An arginine at the start of a helix was the landmark of this site on the target, a DUF2202 domain-containing protein from Sutcliffiella. Further arginines and a lysine near the C-terminus made the surface strongly basic. The binder was an antibody Fv.

Target sequence: MLTYALQDEYLAQARYNNIIATFGNIRTFVQIKDAEMRHISALLPLFERYQVPLPIDISQSLVTTPDNLKAAYAAGVQGEIENISMYDKFLTMNIPTDVRNVFTQLRNASVNHLAAFERGLARK

Starting binder: VH: QVQLQQSGAELARPGASVKLSCKASGYTFTSYLINWVKQRTGQGLEWIGEIIPGKGVAYYNEKFKGKATLTADKSSSTAYMQLSSLTSEDSAVYFCTRINDDEVTDNLNFDYWGQGTLVTVSA VL: QAVVTQESALTTSPGETVTLTCRSSTGAVTESNNANWVQEKPDHLFTGLIGGTSIRFPGVPARFSGSLIGDKAALTITGAQTEDEAIYFCALLVLDDFVFGGGTKLTVL

The predicted pose of the binder on its target:
Amino acid sequence: MLTYALQDEYLAQARYNNIIATFGNIRTFVQIKDAEMRHISALLPLFERYQVPLPIDISQSLVTTPDNLKAAYAAGVQGEIENISMYDKFLTMNIPTDVRNVFTQLRNASVNHLAAFERGLARK
Amino acid sequence: QVQLQQSGAELARPGASVKLSCKASGYTFTSYLINWVKQRTGQGLEWIGEIIPGKGVAYYNEKFKGKATLTADKSSSTAYMQLSSLTSEDSAVYFCTRINDDEVTDNLNFDYWGQGTLVTVSA
Amino acid sequence: QAVVTQESALTTSPGETVTLTCRSSTGAVTESNNANWVQEKPDHLFTGLIGGTSIRFPGVPARFSGSLIGDKAALTITGAQTEDEAIYFCALLVLDDFVFGGGTKLTVL
């Protein structure tokens, strides 16, 4: 569970980094990329506590760059939907309370990110 | 000249509803966003929400969901805000303001403001 | 819940340079917070001054400038004039929600 969560946060961070590099410092992507860094930082202590090996971050090789800014917002929407679905699935399982608390916080943050991307997409 | 002309003062009883208007002129109404802001006496400003007039899609500050309803009429270049279930906490001046949505940075900029509409809810 | 904090009051004199600041409870203010500065004069006369942290709107006097100073957004009035006596609000965009500061009352004596 922890490995999948961290890999998905790495993927989100790489996606938003590519969008920023291509389209510039678009405020929504900058803010949410910064949030993804905090999500990664929240997960890392759990790996040490539960003695789970850290995966190698290969997310940069997995991301694609959207063709335009509207497509970038749509990619953000889809990525946050998938992230929420992943945490919802994990939260149905029997997991330690500290892991549950972190997953709940990250899931709730992704709901806010989804709303922000949906509003940005609607303005396009 | 860009102008946002707001409707006149409202006096209402608790539990009633009021509908405020904001008539835009001097620009293409559907090319800009409209936001609404609340100012209570002796307090700062609170952002209520945003309407995209071209699409009729509205977004709300969580605090105002269920309190405010934002709409727009493209044919009259007029934005509306309905306040429902009024209480004394709703007594305030309400402003509409135009948002310039910068397509390069996605910055949202409050460039023109209406004159405000006073709403008084007497207990 | 983000809180945006401004000085409650500042006093300056004509010709002086004064800087108003805007701090966020969520962390350092950056360009992504899209700082806006708005002037309120008597009888609820609101005028937009600056958006996107530093972009002056058309018709706004050049003595008004916006910037980031340390962890805060800042409005600088270079060569304050008596007509600059007003309340100045900042607004920060936190994700997609605007949060207004409490306003700074600027007195020009």
């Amino acid at each position: 569970m922890l490995t999948y969560a961290l890999q998905d946060e790495y993927l989100a961070q790489a996606r938003y980094n590519n969008i920023i590099a291509t389209f510039g410092n678009i405020r929504t992507f900058v803010q949410i990329k910064d949030a993804e860094m905090r999500h990664i930082s929240a997960l890392l202590p759990l790996f040490e506590r539960y003695q789970v090996p850290l995966p190698i971050d290969i997310s940069q090789s997995l991301v694609t760059t959207p063709d335009n800014l509207k497509a970038a917002y749509a990619a953000g929407v889809q990525g946050e939907i998938e992230n929420i679905s992943m945490y919802d699935k994990f939260l149905t399982m029997n997991i330690p309370t500290d892991v549950r608390n972190v997953f709940t916080q990250l899931r709730n943050a992704s709901v806010n990110h989804l709303a922000a991307f949906e509003r940005g997409l609607a303005r396009k | 000249q860009v102008q946002l002309q707001q409707s006149g003062a409202e006096l209402a009883r608790p539990g009633a509803s009021v509908k405020l208007s904001c008539k835009a002129s001097g620009y293409t109404f559907t090319s800009y966003l409209i936001n609404w802001v609340k100012q209570r006496t002796g307090q700062g400003l609170e952002w209520i929400g945003e309407i995209i007039p071209g699409k009729g899609v509205a977004y709300y500050n969580e605090k105002f969901k269920g309190k405010a309803t934002l709409t727009a009429d493209k044919s009259s270049s007029t934005a509306y805000m309905q306040l429902s279930s009024l209480t004394s906490e709703d007594s305030a001046v309400y402003f509409c303001t135009r948002i310039n949505d910068d397509e390069v940075t996605d910055n949202l900029n409050f460039d023109y403001w209406g004159q405000g509409t006073l709403v008084t809810v007497s207990a | 819940q983000a809180v945006v904090t401004q000085e409650s009051a500042l006093t300056t004199s004509p010709g002086e340079t004064v800087t108003l600041t805007c701090r966020s409870s969520t962390g350092a203010v950056t360009e992504s917070n899209n700082a806006n500065w708005v002037q309120e004069k008597p009888d609820h006369l609101f005028t937009g001054l600056i958006g996107g942290t530093s972009i002056r709107f058309p018709g706004v006097p050049a003595r008004f400038s916006g910037s980031l100073i340390g962890d805060k957004a800042a409005l600088t009035i270079t060569g304050a004039q008596t007509e600059d006596e007003a309340i100045y609000f900042c607004a920060l965009l936190v994700l997609d929600d605007f949060v207004f500061g409490g306003g700074t009352k600027l007195t020009v004596l």

Numbering runs sequentially along each chain, without an antibody numbering scheme. All structures and outcomes here were predicted by computer, and none was tested experimentally.

In the starting model, CDR-H3, CDR-L1 and CDR-L3 converged on that landmark, target R27, while CDR-H2 and CDR-L3 met target R119 and R123. Each design was built on and compared with the working design, the best so far, and its substitutions were kept only if it did better.

## Design 1: heavy-chain L108Q

Predicted binding deteriorated after heavy-chain L108Q. In CDR-H3, the leucine had rested against target R27 and R123. An arginine has a hydrocarbon stalk beneath its charged tip, which a polar glutamine may cover less well. The variant could not be placed confidently, so its own contacts were unknown.

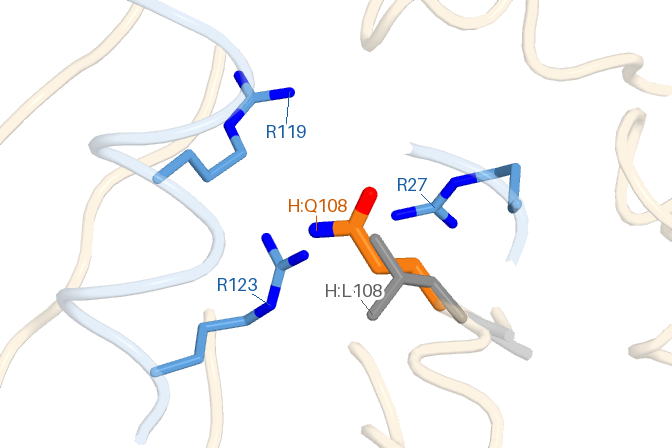
Heavy-chain L108Q, with the old side chain in gray, the new one in orange and target R27, R119 and R123 in blue. Each close-up shows one of several predicted models, with close polar atoms joined by dashes; the discussion ignores those that don't recur across predictions.

## Design 2: heavy-chain L108I, light-chain D96A

Together, heavy-chain L108I and light-chain D96A weakened the modelled interaction. D96, in CDR-L3, had formed salt bridges with target R27, R119 and R123, which alanine cannot do. Isoleucine kept position 108 hydrophobic but moved its branch toward the backbone. No reliable pose emerged, and the two effects could not be separated.

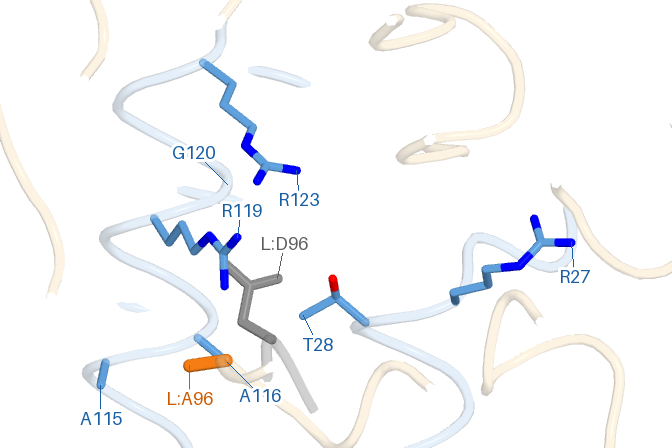
Light-chain D96A near target R27, R119 and R123.

## Design 3: light-chain N34Y and L95I

The computed effect of light-chain N34Y and L95I was reduced target engagement. N34, in CDR-L1, had only grazed target R27. L95, in CDR-L3, had lain against target I32 and N112, with backbone hydrogen bonds to R27 and Q31. A bulky ring or an altered branch might have disturbed this fit, but the pose was too uncertain to tell.

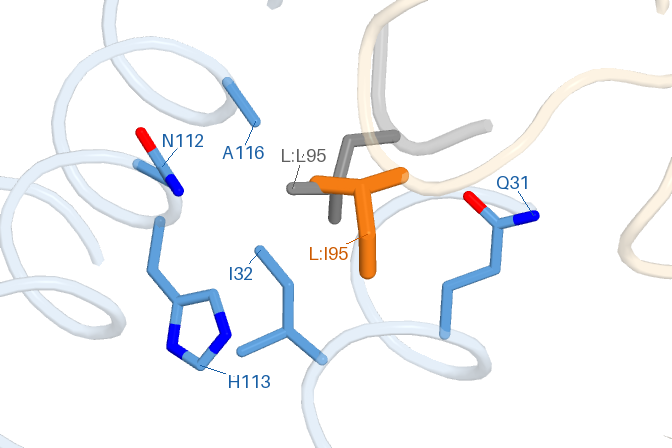
Light-chain L95I near target Q31, I32, N112 and H113.

## Design 4: heavy-chain E50D

In the heavy-chain E50D variant, the predicted hold on the target was about the same. The shorter CDR-H2 acid paired with target R119 instead of R123. Heavy-chain D101 took over R123 and heavy-chain D106 gained a salt bridge to R27, while light-chain D97 lost R119. The acids apparently traded partners without net benefit, and E50 stayed.

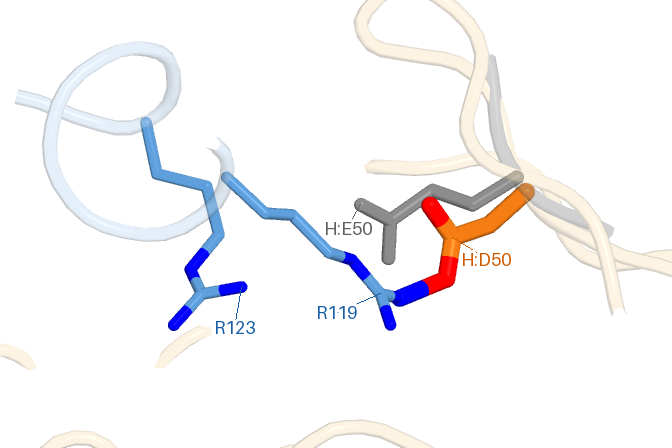
Heavy-chain E50D with target R119 and R123.

## Design 5: light-chain S32G and D96A

Light-chain S32G with D96A seemed to hurt predicted binding. S32, in CDR-L1, had nestled against target R27, V30 and Q31, with a backbone hydrogen bond to Q31. Glycine offered less surface and more flexibility, while alanine again removed the charge at 96. Either could have mattered, and the model settled on no dependable arrangement.

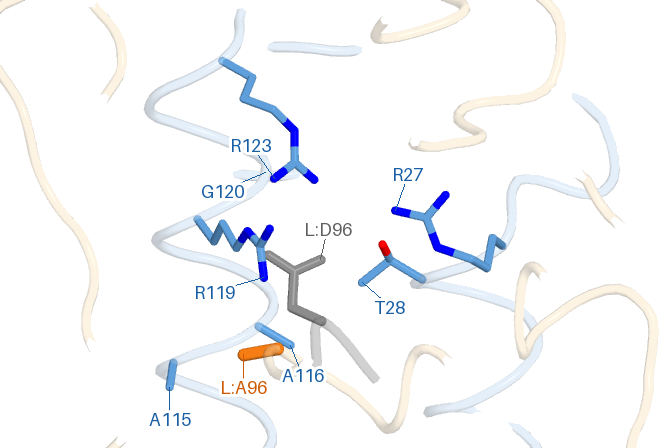
Light-chain D96A beside target R27, T28, R119 and R123.

## Design 6: heavy-chain Y59G and L108I

The variant with heavy-chain Y59G and L108I was expected to bind far more weakly than the working design. The CDR-H2 tyrosine had leaned on target R119, and glycine left no side chain to do so. Reshaping position 108 may also have disturbed packing on R27 and R123. With no trustworthy pose, neither explanation could be checked.

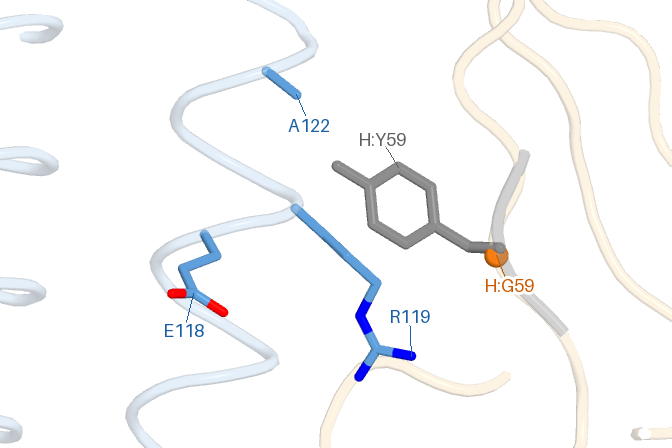
Heavy-chain Y59G, laid onto the earlier design's pose, with target E118, R119 and A122.

## Design 7: light-chain L93N

After light-chain L93N, predicted binding improved. Like leucine, the asparagine in CDR-L3 packed against target R27 and made a backbone hydrogen bond to Q31, so the contacts did not explain the gain. A neutral, polar amide may simply have suited the surroundings of a charged arginine better. This variant became the working design.

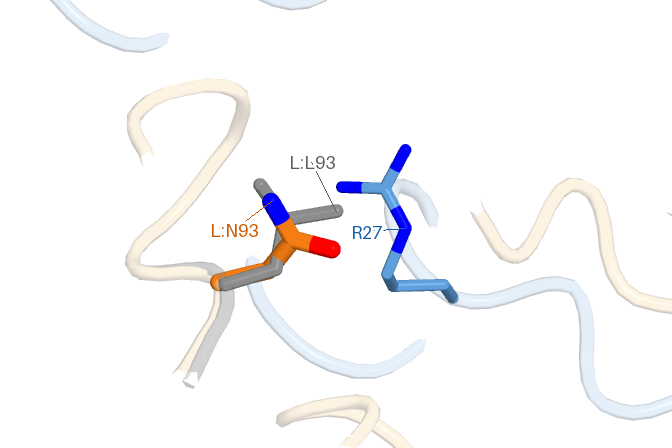
Light-chain L93N beside target R27.

## Design 8: light-chain N93E and D96W

Combining light-chain N93E and D96W greatly weakened the predicted interaction, and the pose became uncertain. Glutamate added an acid near target R27, but tryptophan replaced the acid linking R27, R119 and R123 with a large, uncharged ring. Lost salt bridges and crowding were plausible causes, although N93E could also have contributed.

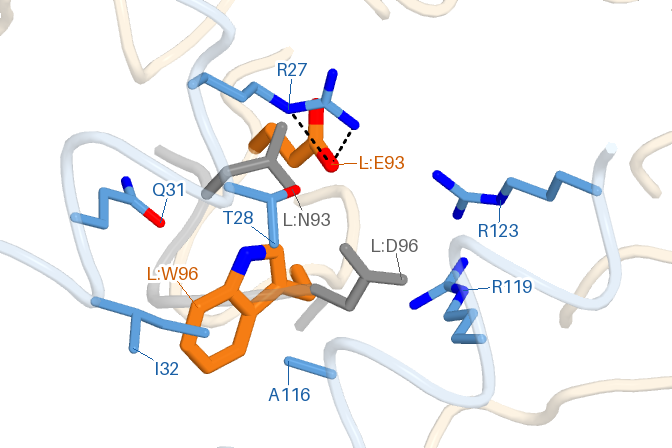
Light-chain D96W and N93E among target R27, Q31, R119 and R123.

## Design 9: light-chain S32G and D96A with N93

With light-chain S32G and D96A applied to the new working design, computed engagement fell sharply. As before, the pair removed a serine beside target V30 and Q31 and an acid among the arginines, and no convincing pose resulted. Light-chain N93 evidently did not compensate.

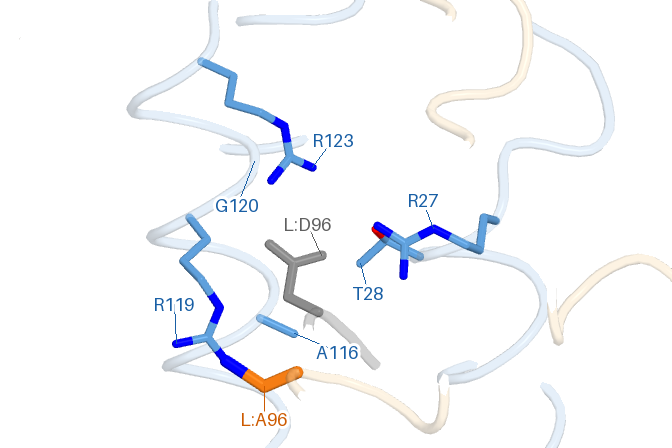
Light-chain D96A with target R27, A116, R119 and R123.

## Design 10: heavy-chain L33V, light-chain V94I

With heavy-chain L33V and light-chain V94I, the modelled hold on the target was much weaker. L33, in CDR-H1, had merely brushed target R123, as V94, in CDR-L3, had brushed Q31. Such marginal contacts did not explain the drop, and the variant's placement was unreliable. One or both residues may have supported loop shape.

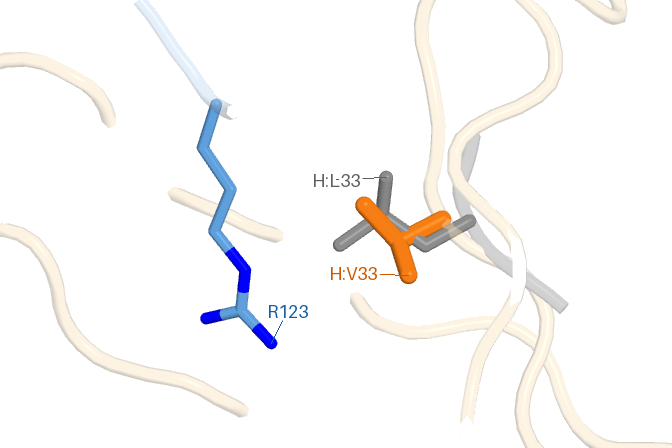
Heavy-chain L33V next to target R123.

## Design 11: heavy-chain V104M, light-chain S32E

Heavy-chain V104M with light-chain S32E appeared to hurt predicted binding badly. In CDR-H3, methionine skimmed target I26 just as valine had. Glutamate kept the serine's contacts with R27 and V30 and its backbone bond to Q31, but stopped packing on Q31 and formed no salt bridge. Heavy-chain D106 also lost its packing on target Y73. These modest changes hardly explained so large a loss, but they showed that an acid near an arginine need not pair with it.

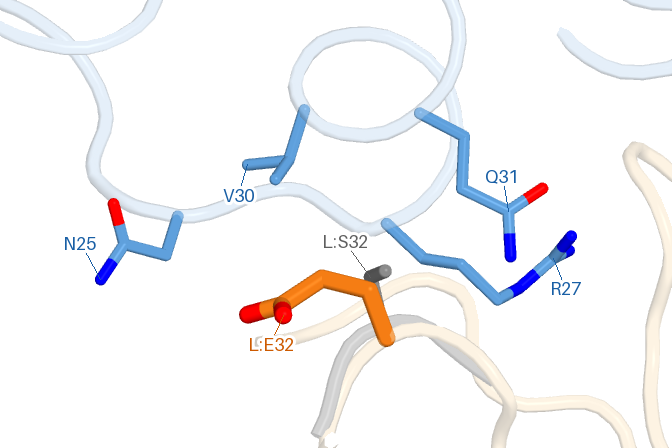
Light-chain S32E with target N25, R27, V30 and Q31.

## Design 12: heavy-chain Y59S, light-chain D97E

The heavy-chain Y59S and light-chain D97E variant was expected to bind far more strongly than the working design. Serine still touched target R119 but gave up the tyrosine's contact with A122. Glutamate, in CDR-L3, kept the salt bridge to R119 with a longer reach.

Nearby, light-chain N93 gained a hydrogen bond to target R27, and heavy-chain L108 recovered its packing on that arginine. Light-chain L95 switched a backbone bond from R27 to R119 and left N112 and A116. A smaller residue and a longer acid may together have let the loops settle differently. Both were carried forward.

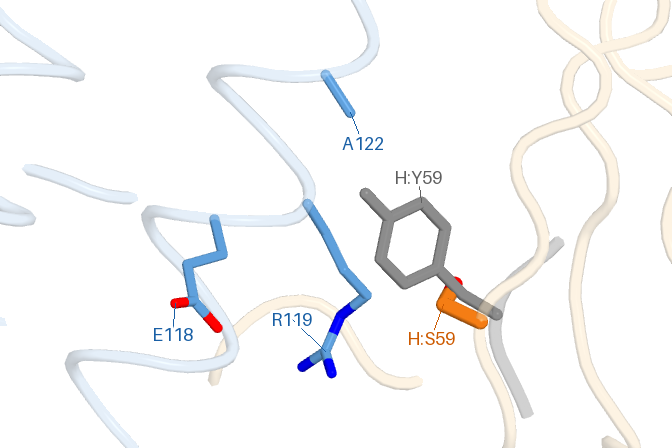
Heavy-chain Y59S beside target E118, R119 and A122.

## Design 13: heavy-chain E103M

Computed binding declined after heavy-chain E103M. This CDR-H3 glutamate had only a glancing contact with target L69, and methionine added equally faint ones with R123 and K124. No salt bridge was lost, but the acid may have provided longer-range attraction to the basic surface.

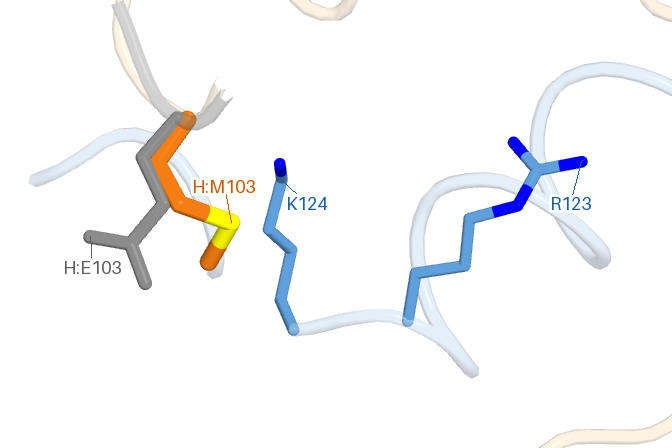
Heavy-chain E103M near target R123 and K124.

## Design 14: light-chain N93L and V94I

Light-chain N93L and V94I together weakened the modelled interaction severely. Leucine still packed on target R27 but could not make asparagine's hydrogen bond to it, while position 94 stayed at the fringe of Q31. Heavy-chain D106 gained a salt bridge to R27 and lost packing on Y73. The result agreed with the earlier preference for N93, although V94I may have shared responsibility.

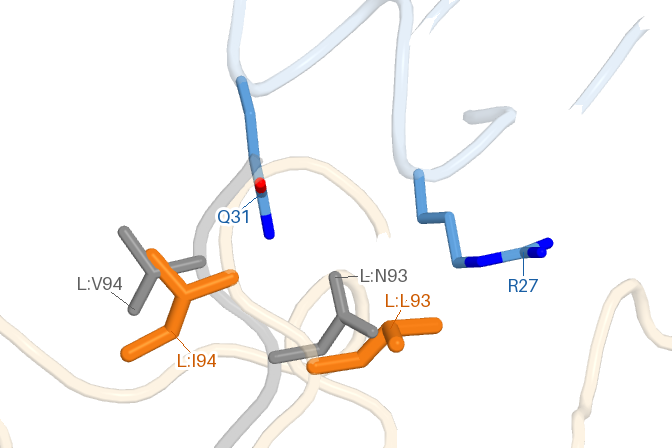
Light-chain N93L and V94I with target R27 and Q31.

## Design 15: heavy-chain D106G, light-chain E97D

The predicted effect of heavy-chain D106G and light-chain E97D was lower engagement. In CDR-H3, D106 had packed on target I26 and Y73, hydrogen-bonded to Y73 and formed a salt bridge with K124. Glycine retained only the backbone bond to R27.

D97 still paired with target R119, but light-chain L95 returned to R27 and N112, and heavy-chain L108 lost R27. This partly reversed the rearrangement in design 12, suggesting a role for the acid's length, though either substitution could have caused the decline.

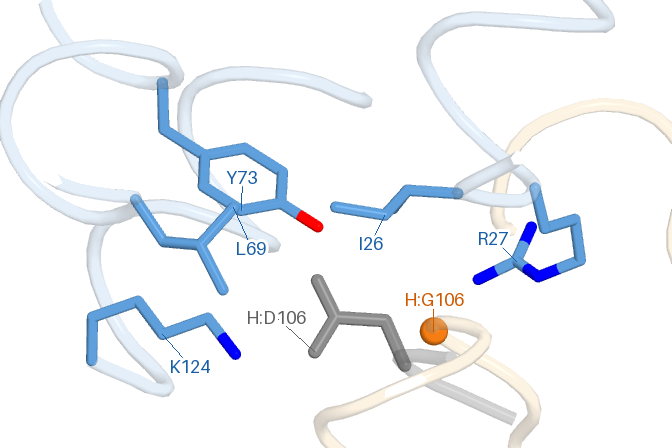
Heavy-chain D106G with target I26, R27, Y73 and K124.

## Design 16: heavy-chain D101E and T105K

In the variant with heavy-chain D101E and T105K, both in CDR-H3, the predicted hold was stronger. The longer acid packed on target R123, which aspartate had scarcely reached. K105 made a backbone-to-backbone hydrogen bond with R27, one that threonine had made at the start but since lost, so it did not require lysine's charge.

Heavy-chain K55 also regained a bond to the backbone of target K124, while heavy-chain D106 lost packing on Y73 and light-chain N93 lost packing on R27. Better seating of the loop was a plausible explanation, and the pair entered the working design.

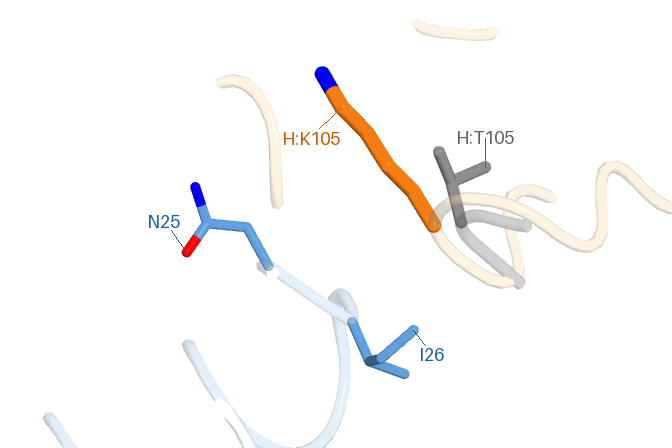
Heavy-chain T105K near target N25 and I26.

## Design 17: light-chain L95P

Light-chain L95P seemed to hurt predicted binding greatly. Proline kept contact with target I32 and the backbone bond to Q31, and added packing on Q31. However, it lost H113 and exchanged the backbone bond to R119 for one to R27. Its short, rigid ring probably restricted CDR-L3 and could not span the space that leucine had filled.

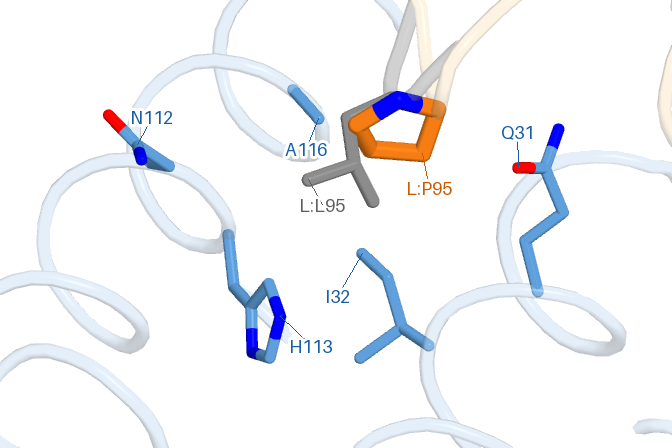
Light-chain L95P with target Q31, I32, H113 and A116.

## What the target wanted

The best design overall was design 16, carrying heavy-chain Y59S, D101E and T105K and light-chain L93N and D97E. It had a confidently modelled interface and was predicted to bind far better than the start.

Final binder: VH: QVQLQQSGAELARPGASVKLSCKASGYTFTSYLINWVKQRTGQGLEWIGEIIPGKGVASYNEKFKGKATLTADKSSSTAYMQLSSLTSEDSAVYFCTRINEDEVKDNLNFDYWGQGTLVTVSA VL: QAVVTQESALTTSPGETVTLTCRSSTGAVTESNNANWVQEKPDHLFTGLIGGTSIRFPGVPARFSGSLIGDKAALTITGAQTEDEAIYFCALNVLDEFVFGGGTKLTVL

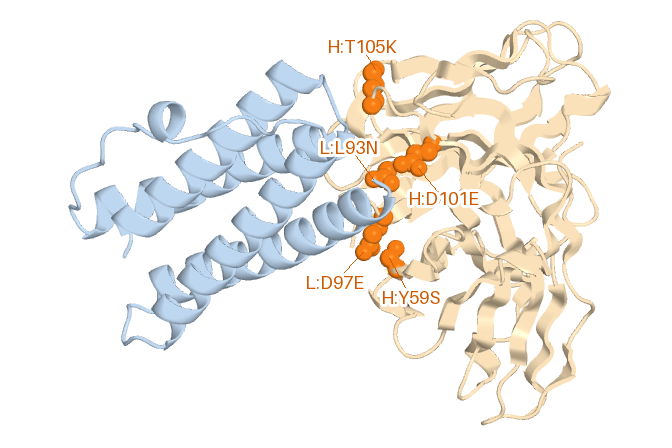
The final complex, with the target in pale blue, the binder in pale orange and side chains that differ from the start as orange spheres.

The predictions favored well-placed acids facing the basic residues. Light-chain D96 linked target R27, R119 and R123, light-chain E97 paired with R119, heavy-chain E50 with R123, and heavy-chain D106 with K124. They also favored leucine at heavy-chain 108 against R27 and R123, leucine at light-chain 95 against I32 and H113, and a neutral amide at light-chain 93 beside R27. Small serines at light-chain 32 and heavy-chain 59, and heavy-chain E101 with K105, accompanied the best result, though their individual contributions were not isolated.

The clearest things to avoid, each tested alone, were glutamine at heavy-chain 108, methionine in place of heavy-chain E103 and proline at light-chain 95. Paired substitutions also argued, less directly, against removing the acid at light-chain 96 or heavy-chain 106, replacing light-chain S32 with glycine or glutamate, and enlarging light-chain V94.